# Mutating a nanobody against a Paracoccus PRC-barrel protein

The target is a PRC-barrel domain-containing protein from an unclassified Paracoccus, possibly just one domain of it. The site combines several strands with neighbouring loops and presents both hydrophobic and charged side chains.

Target sequence: MGCRETLRAGLAAGLLLAAAPAQAQQEAAPPTREVALRDGAATQLQTAVEDLDTGRRAQAVPALDEAYRVLEVASQGAGGTGPFAEAEASVAKARRQLQNGRPEDAASRLRDTAAALAASRPSPLSQMPGQQDYRGAILINSEGRMLGELRGTDSAGAVVAMIGDWQDTLGFLDLGGRAADLPQDRLVFGEPNALGTVMVVLADPAEQDGVIERWGR

The binder is a nanobody of 123 residues.

Starting sequence: QVQLQESGGGLVQAGDSLRLSCAASGRTARNAPLGWFRQAPGKEREFVAASGFYLYYADSVKGRFTISRNNAKNTVYLQMNSLKPEDTAVYYCVARVIEEDDGTGEYEIVLYWGQGTQVTVSS

Computed backbone of the complex, before any changes:
Amino acid sequence: MGCRETLRAGLAAGLLLAAAPAQAQQEAAPPTREVALRDGAATQLQTAVEDLDTGRRAQAVPALDEAYRVLEVASQGAGGTGPFAEAEASVAKARRQLQNGRPEDAASRLRDTAAALAASRPSPLSQMPGQQDYRGAILINSEGRMLGELRGTDSAGAVVAMIGDWQDTLGFLDLGGRAADLPQDRLVFGEPNALGTVMVVLADPAEQDGVIERWGR
Amino acid sequence: QVQLQESGGGLVQAGDSLRLSCAASGRTARNAPLGWFRQAPGKEREFVAASGFYLYYADSVKGRFTISRNNAKNTVYLQMNSLKPEDTAVYYCVARVIEEDDGTGEYEIVLYWGQGTQVTVSS
């Protein structure tokens, strides 16, 4: 016999474009989702290798985790084959090597993996998340860093996200932040991981402030 | 609808361990963060731990309690070690679900609570 409490999010759906009307020009085309995720993951792998090579294991682990989040989602979107899947599997092994006290082996593997990934022509990513409910999914950028949380879609089909810092113990409460309307064709949708977390990758390296500048309300 | 079923509470001595379990039913709880709050007699309900994107802990339990999740069973666990009398409380499982209020863009965070399980730690 449980109870139910409602916490108001207050998020109103809307479509906002960050372009200035009087100076509006078509911006240069962004890289494809596939290229953005490849480059973002490769960047974080290179960061992890640099940290391991200089003895900074505590700093290498977050960068490696960030790369792995992107690769896991991208591998799923590529159907579990191709350069993303190969990189995901190789990084998983490097993570185990690091956990087992073999940082030199892990660094060697990651160096090869980063080079191969950066040189690859990545497989196309699926656009079709199906009928899955992505409310509450964690939004990350193409480098695997947390941006916020998905809420739903607006009437124009844009994916509504809450951008902000929610990592503390009050993540059970809506601590505020800023709404953003993300174009669905810039997103890559994941499946639940072992903790039940669903991640969605924005195919852009922007951090929270950059997301708000471009897609914020 | 989300329903939460806690188990594993009981009476133990200081220094003992207990493991609480919470099984969540319903597909809408499958991806939701799951966690634990507790309420001691005469006190407000307080956060203990949650399993979401990260694992979160209240300062009072860090190092002694460990939260884990088996997503295939949709079950969250709280391993409580080195229990103290001040850990005595009713422990509630909670799920944080986002629901659309009217289909026009308003979204609410809804907390679903279990019935609670009593943990009593004697001196």

Numbering is sequential along each chain and follows no antibody scheme. Every structure and every change in binding here is computed, not measured.

In the starting model, the nanobody's Pro33, Phe37, Ala50, Val94 and Arg96 gather around target Phe172. CDR2 lies against target Met146 and Gln167, while CDR3 reaches target Arg135, Glu149, Arg151 and the N-terminal segment. Each candidate is made from, and compared with, the best design so far, called the working design.

## Leu111Val and Tyr112Gln

With Leu111Val and Tyr112Gln, the predicted affinity for the target falls sharply. In the starting CDR3, Leu111 rests on target Leu7 and forms a backbone hydrogen bond with target Glu5, while Tyr112 hydrogen-bonds to target Arg4. The candidate cannot be placed reliably. Lost side-chain packing is a plausible cause, but neither mutation can be singled out.

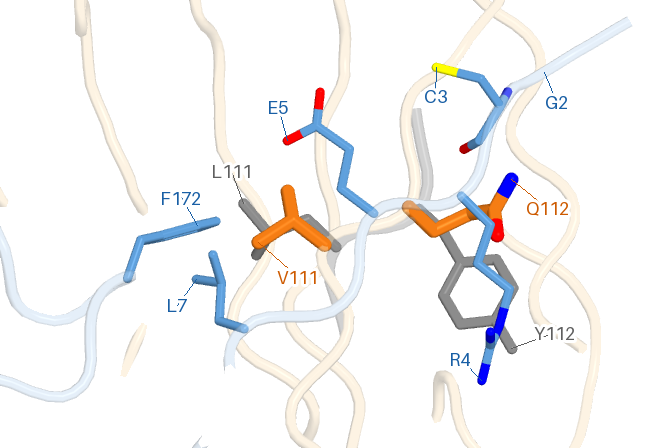
Leu111Val and Tyr112Gln overlaid on the earlier pose near target Arg4, Glu5 and Leu7, with old side chains gray, new ones orange and target residues blue. Dashes in these pictures mark polar contacts in a single prediction; the text follows the consensus of the predictions, so the two can differ.

## Leu111Tyr

All told, the Leu111Tyr variant is predicted to bind more weakly. Leucine lies against target Leu7, and with tyrosine no dependable bound arrangement emerges. A larger ring tipped with a hydroxyl may suit that nonpolar contact poorly. The starting sequence remains the working design.

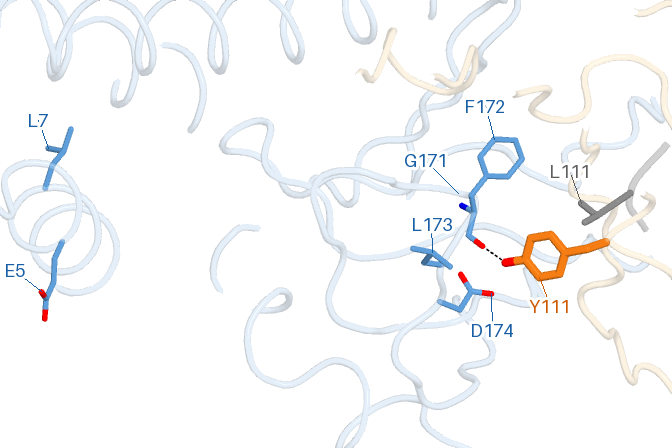
Leu111Tyr with target Glu5, Leu7 and Phe172.

## Thr28Asp and Tyr54Met

For the variant with Thr28Asp and Tyr54Met, the computed strength of binding grows. In CDR1, Thr28 has no persistent partner, whereas aspartate grazes target Arg135, a complementary charge. In CDR2, Tyr54 lies against target Met146 and Gln167, whereas methionine only brushes target Leu195.

Elsewhere, binder Leu55 settles onto that same leucine, and binder Asn71 gains hydrogen bonds to the target backbone at Asn193 and Gly196. The benefit may come from this resettling, though the mutations' contributions cannot be separated. Both enter the working design.

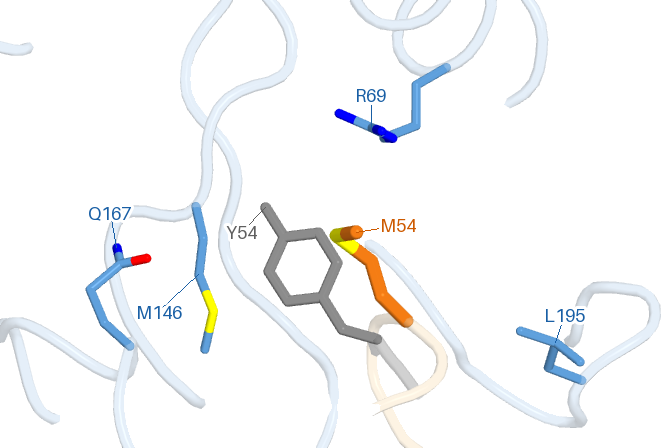
Tyr54Met with target Met146, Gln167 and Leu195.

## Leu111Thr

The Leu111Thr mutant looks like a large step backward in the prediction. In the current working design, Leu111 lies against target Phe172, and with threonine the model finds no convincing placement. A short, polar, beta-branched side chain probably covers the aromatic ring poorly, so leucine stays.

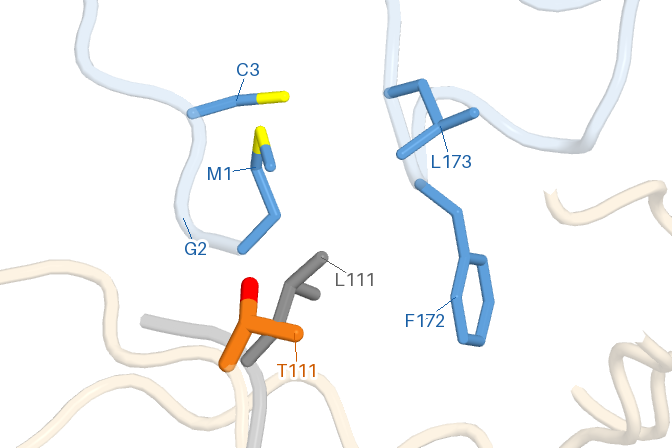
Leu111Thr overlaid on the earlier pose, with target Phe172 and Leu173.

## Tyr56Ala

If Tyr56Ala is introduced, the predicted verdict is improvement. This CDR2 tyrosine contacts target Leu170, yet the much smaller alanine reaches both Thr169 and Leu170, which suggests that removing the ring lets the target loop come closer.

Binder Met54 now meets target Gln167 and Leu170, and binder Asn31 meets target Gly196. In exchange, binder Leu55 leaves target Leu195, and hydrogen bonds go from binder Gly52 to target Thr197 and from binder Asn71 to target Asn193 no longer. Ala56 is carried forward.

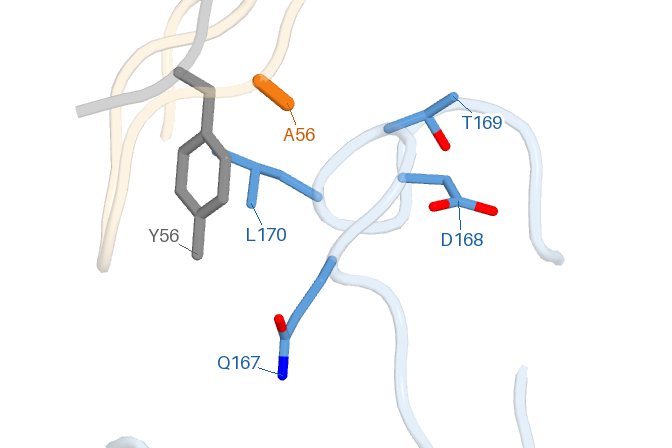
Tyr56Ala beside target Gln167 through Leu170.

## Glu100Val

For Glu100Val, modelled binding is weaker than that of the working design. Either side chain at this CDR3 position only skims target Arg135, so the contacts do not explain the decline. Losing a negative charge near the arginine could cost some longer-range attraction.

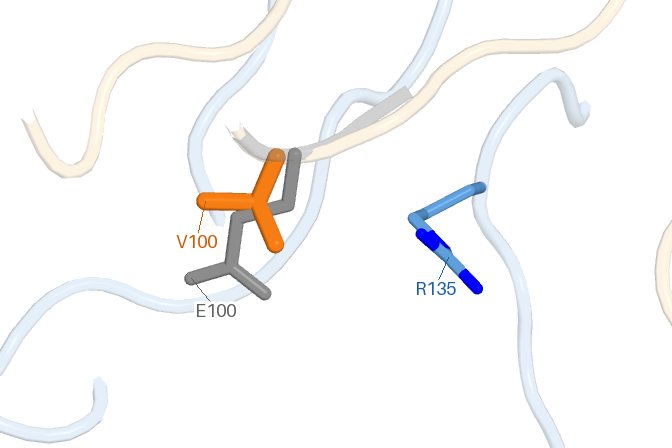
Glu100Val with target Arg135.

## Ala95Phe

With Ala95Phe, the expected affinity falls. At the base of CDR3, alanine makes only glancing contact with target Phe172, and phenylalanine does no more. The extra ring buys no aromatic packing and may crowd its own neighbours, although the contacts show no cause.

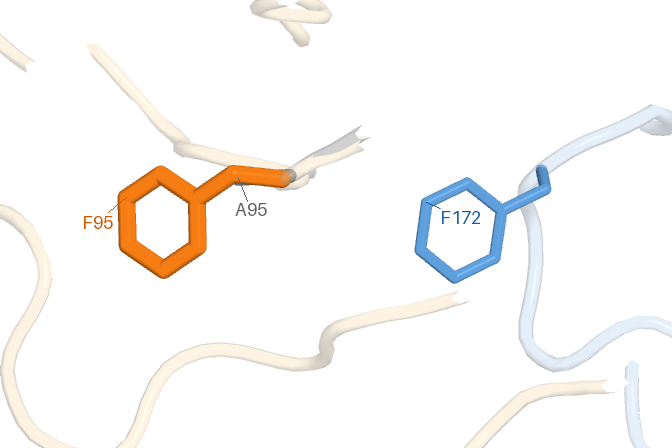
Ala95Phe with target Phe172.

## Leu111Phe

Overall, the Leu111Phe variant is predicted to bind about as well as the working design. Phenylalanine keeps leucine's contact with target Phe172. Meanwhile binder Phe53 trades target Met199 for Trp166, and binder Asn71 loses a hydrogen bond to the backbone of target Leu195. A sizeable, wholly nonpolar side chain seems to suffice here, and Leu111 is retained.

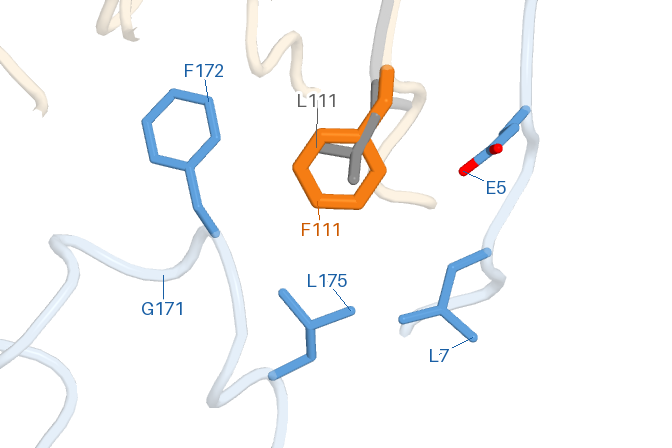
Leu111Phe with target Gly171, Phe172 and Leu175.

## Asn31Leu and Ser51Arg

For the Asn31Leu and Ser51Arg candidate, predicted binding strength shrinks greatly. In CDR1, leucine keeps only a trace of asparagine's contact with target Gly196. In CDR2, serine brushes target Leu170, while arginine finds no lasting partner.

Binder Phe37, Ala50 and Asn71 lose their packing with target Leu173, Leu170 and Leu195, respectively, although binder Ile109 picks up target Arg151 and Asp174. The pair appears to loosen the hydrophobic centre of the interface, and it is dropped.

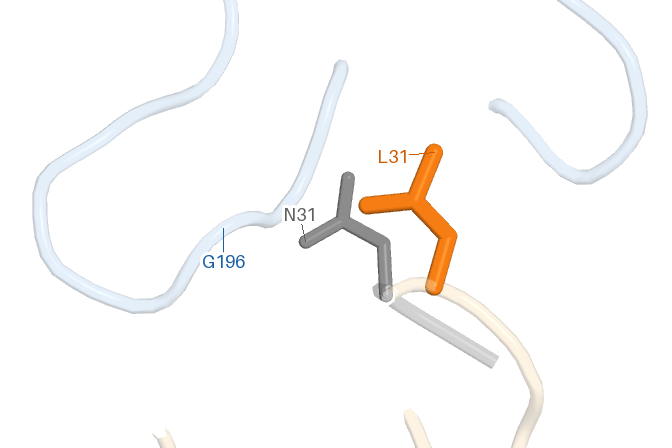
Asn31Leu with target Gly196.

## Glu100Val and Ile109Asn

Honestly, the mutant combining Glu100Val and Ile109Asn looks like a wash in the prediction. Position 100 still only skims target Arg135. Further along CDR3, Ile109 lightly touches target Arg151 and Leu175, whereas asparagine hydrogen-bonds to that arginine. Binder Arg96 moves its hydrogen bond from the backbone of target Gly171 to Leu170, and binder Asn71 loses its bond to target Leu195.

Since Glu100Val alone is unfavourable in this same background, Asn109 seems to offset it. The working design is unchanged.

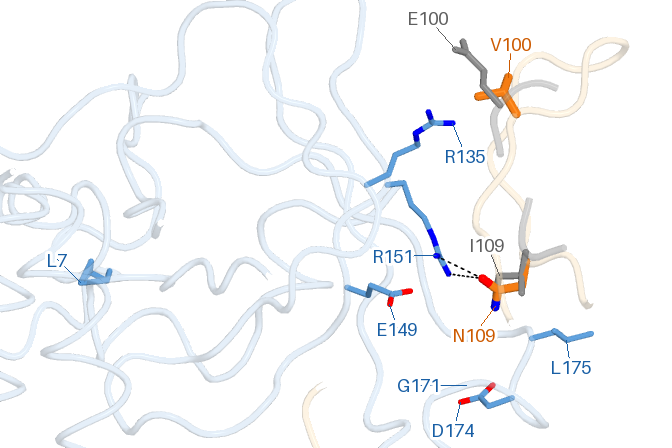
Ile109Asn and Glu100Val with target Arg135, Arg151 and Leu175.

## Gly52His and Arg96Leu

If Gly52His and Arg96Leu are introduced, the computed verdict is severe impairment. In CDR3, Arg96 forms a salt bridge with target Glu149, hydrogen-bonds to the backbone of target Gly171 and lies against target Phe172, despite the like charge of target Arg151 nearby. Leucine can make neither polar interaction.

In CDR2, Gly52 sits just within reach of target Leu170 and Thr197, where histidine may not fit. Either mutation could explain why the candidate has no well-defined binding mode.

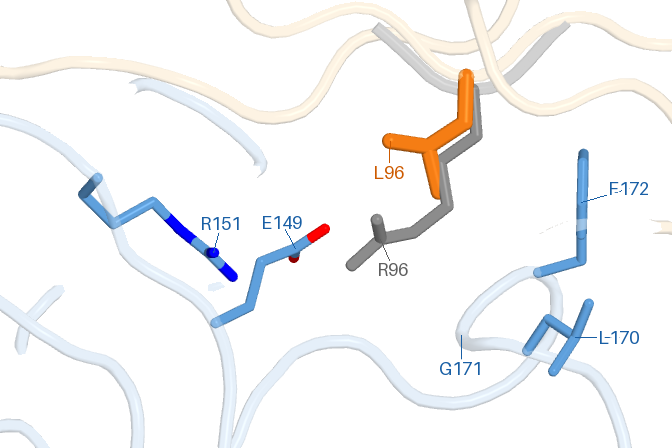
Arg96Leu overlaid on the earlier pose, with target Glu149, Arg151, Gly171 and Phe172.

## Gly35Trp

For Gly35Trp, predicted binding is far weaker than that of the working design. Gly35, at the end of CDR1, lies at the fringe of target Phe172, and the tryptophan variant yields no trustworthy complex. Glycine probably leaves room for the target's ring, room that an indole would fill.

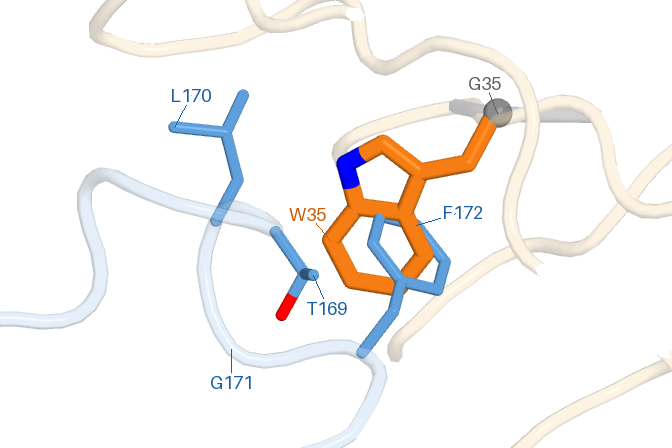
Gly35Trp overlaid on the earlier pose, beside target Thr169 through Phe172.

## Asp101Glu and Leu111Pro

With Asp101Glu and Leu111Pro, the modelled affinity drops steeply. Neither acid at CDR3 position 101 holds a target contact. Proline gives up leucine's packing against target Phe172 and merely grazes target Leu173.

Binder Asn31 and Met54 also lose their packing, although binder Gly52 regains its hydrogen bond to target Thr197. Proline, which is short and restricts the backbone, is the likelier cause, but this pair does not isolate it.

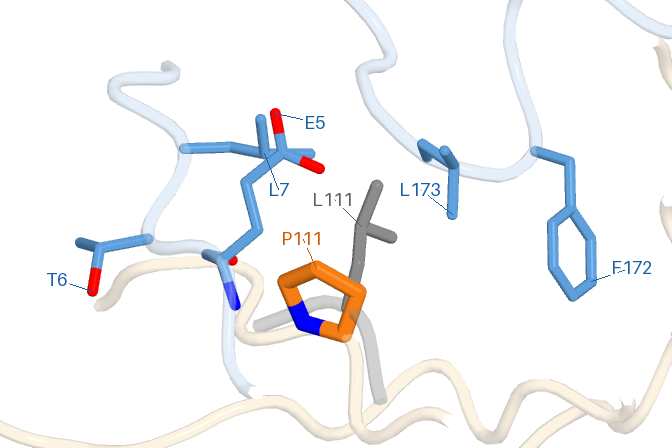
Leu111Pro with target Phe172 and Leu173.

## Asp102Pro and Ile109Asn

All told, the variant with Asp102Pro and Ile109Asn is predicted to bind more strongly. CDR3 position 102 has no consistent target contact before or after. Asn109 rests against target Leu175, which isoleucine only brushes, and this time shows no hydrogen bond to target Arg151. Binder Arg96 again switches from the backbone of target Gly171 to Leu170.

That switch appears in both Asn109 candidates, hinting that asparagine adjusts the fit. Proline might also stiffen the loop, so the credit stays with the pair. Both join the working design.

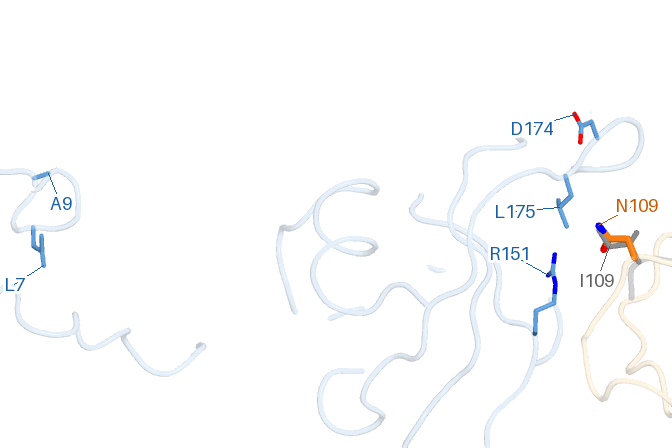
Ile109Asn with target Arg151, Asp174 and Leu175.

## Ala95Ser and Arg96Phe

For the Ala95Ser and Arg96Phe candidate, the expected strength of binding shrinks drastically. Ala95 has little contact with target Phe172 to lose, but phenylalanine cannot reproduce Arg96's bonds to target Glu149 and the Leu170 backbone. No reliable complex emerges. This again suggests that the arginine matters, although both of its replacements come with a second mutation.

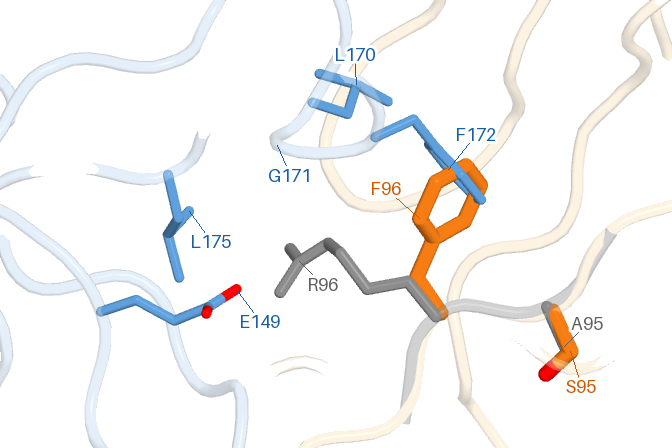
Arg96Phe and Ala95Ser overlaid on the earlier pose, with target Glu149, Leu170 and Phe172.

## Val94Tyr and Tyr107Trp

The mutant carrying Val94Tyr and Tyr107Trp looks like a major setback in the model. In CDR3, Val94 touches target Phe172, and Tyr107 lies across target Arg135, Arg151 and Gly152. With both enlarged, the nanobody's position becomes uncertain. Either may overfill a space that is already well occupied.

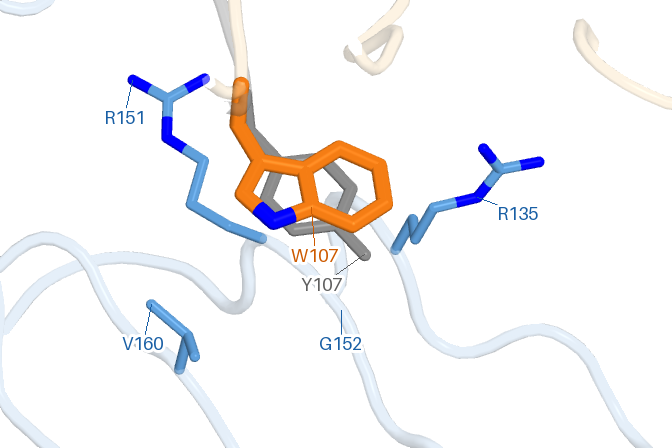
Tyr107Trp with target Arg135, Arg151 and Gly152.

## Ala95Val

If Ala95Val is introduced, the predicted verdict is essentially no change. Valine, like alanine, only grazes target Phe172. Set beside the phenylalanine result, this suggests that the position tolerates modest extra bulk without gaining from it. Alanine stays.

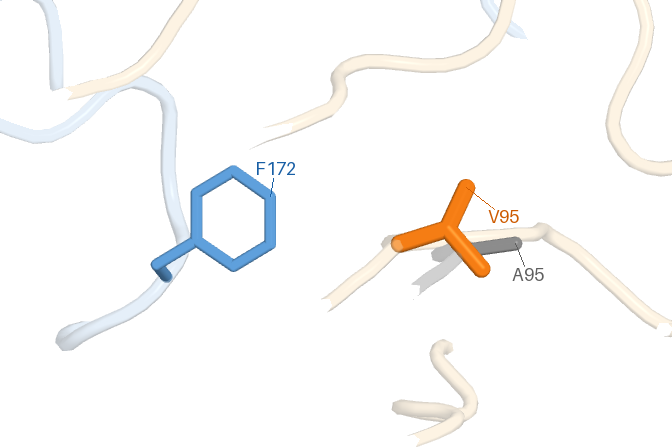
Ala95Val with target Phe172.

## Ala50Trp and Met54Ile

For Ala50Trp with Met54Ile, computed binding is much weaker than that of the working design. In CDR2, Ala50 fits against target Leu170 and Phe172, and Met54 also covers that leucine. The candidate has no credible placement. Tryptophan probably obstructs the target loop, though a cost from the branched isoleucine cannot be excluded.

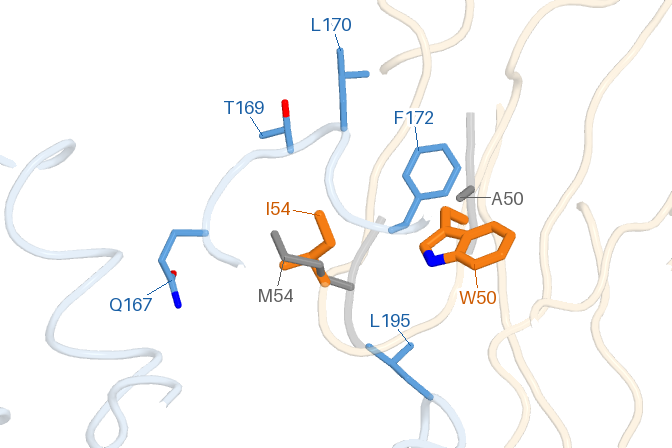
Ala50Trp and Met54Ile overlaid on the earlier pose, with target Gln167, Leu170 and Phe172.

## The resulting design

The best design overall carries Thr28Asp, Tyr54Met, Tyr56Ala, Asp102Pro and Ile109Asn. Its predicted binding is far better than that of the starting nanobody, with moderate confidence in the modelled interface.

Final sequence: QVQLQESGGGLVQAGDSLRLSCAASGRDARNAPLGWFRQAPGKEREFVAASGFMLAYADSVKGRFTISRNNAKNTVYLQMNSLKPEDTAVYYCVARVIEEDPGTGEYENVLYWGQGTQVTVSS

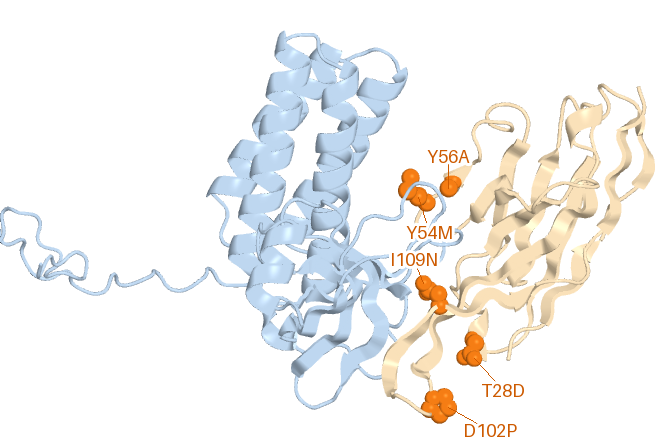
The whole final complex, with the target pale blue, the binder pale orange and side chains that differ from the start as orange spheres.

## What this target wants from a binder

The predictions favor a hydrophobic cradle for the target loop from Thr169 to Leu173, centred on Phe172. Binder Pro33, Phe37, Phe47, Ala50, Val94 and Leu111 line it, while Met54 and Ala56 cover target Leu170. Binder position 111 does best with leucine or phenylalanine. Small residues at binder positions 35, 50 and 56 appear to leave the loop room, and alanine or valine serves at 95.

Beside the cradle, the models favor binder Arg96, which pairs with target Glu149 and hydrogen-bonds to the loop's backbone. Binder Ile98 and Tyr107 offer nonpolar and aromatic surface to target Arg135 and Arg151, with an acidic Glu100 and probably a polar Asn109 helping nearby. Binder Phe53 covers the hydrophobic patch of target Ile138, Met146 and Met199. The starting contacts with the target's N-terminal segment do not persist.

The predictions argue against large aromatics at binder positions 35 and 95, and against short or hydroxyl-bearing residues at 111. Less certainly, because the mutations come in pairs, they also argue against bulk at binder positions 50, 51, 52 and 94, and against replacing Arg96 with a hydrophobic residue.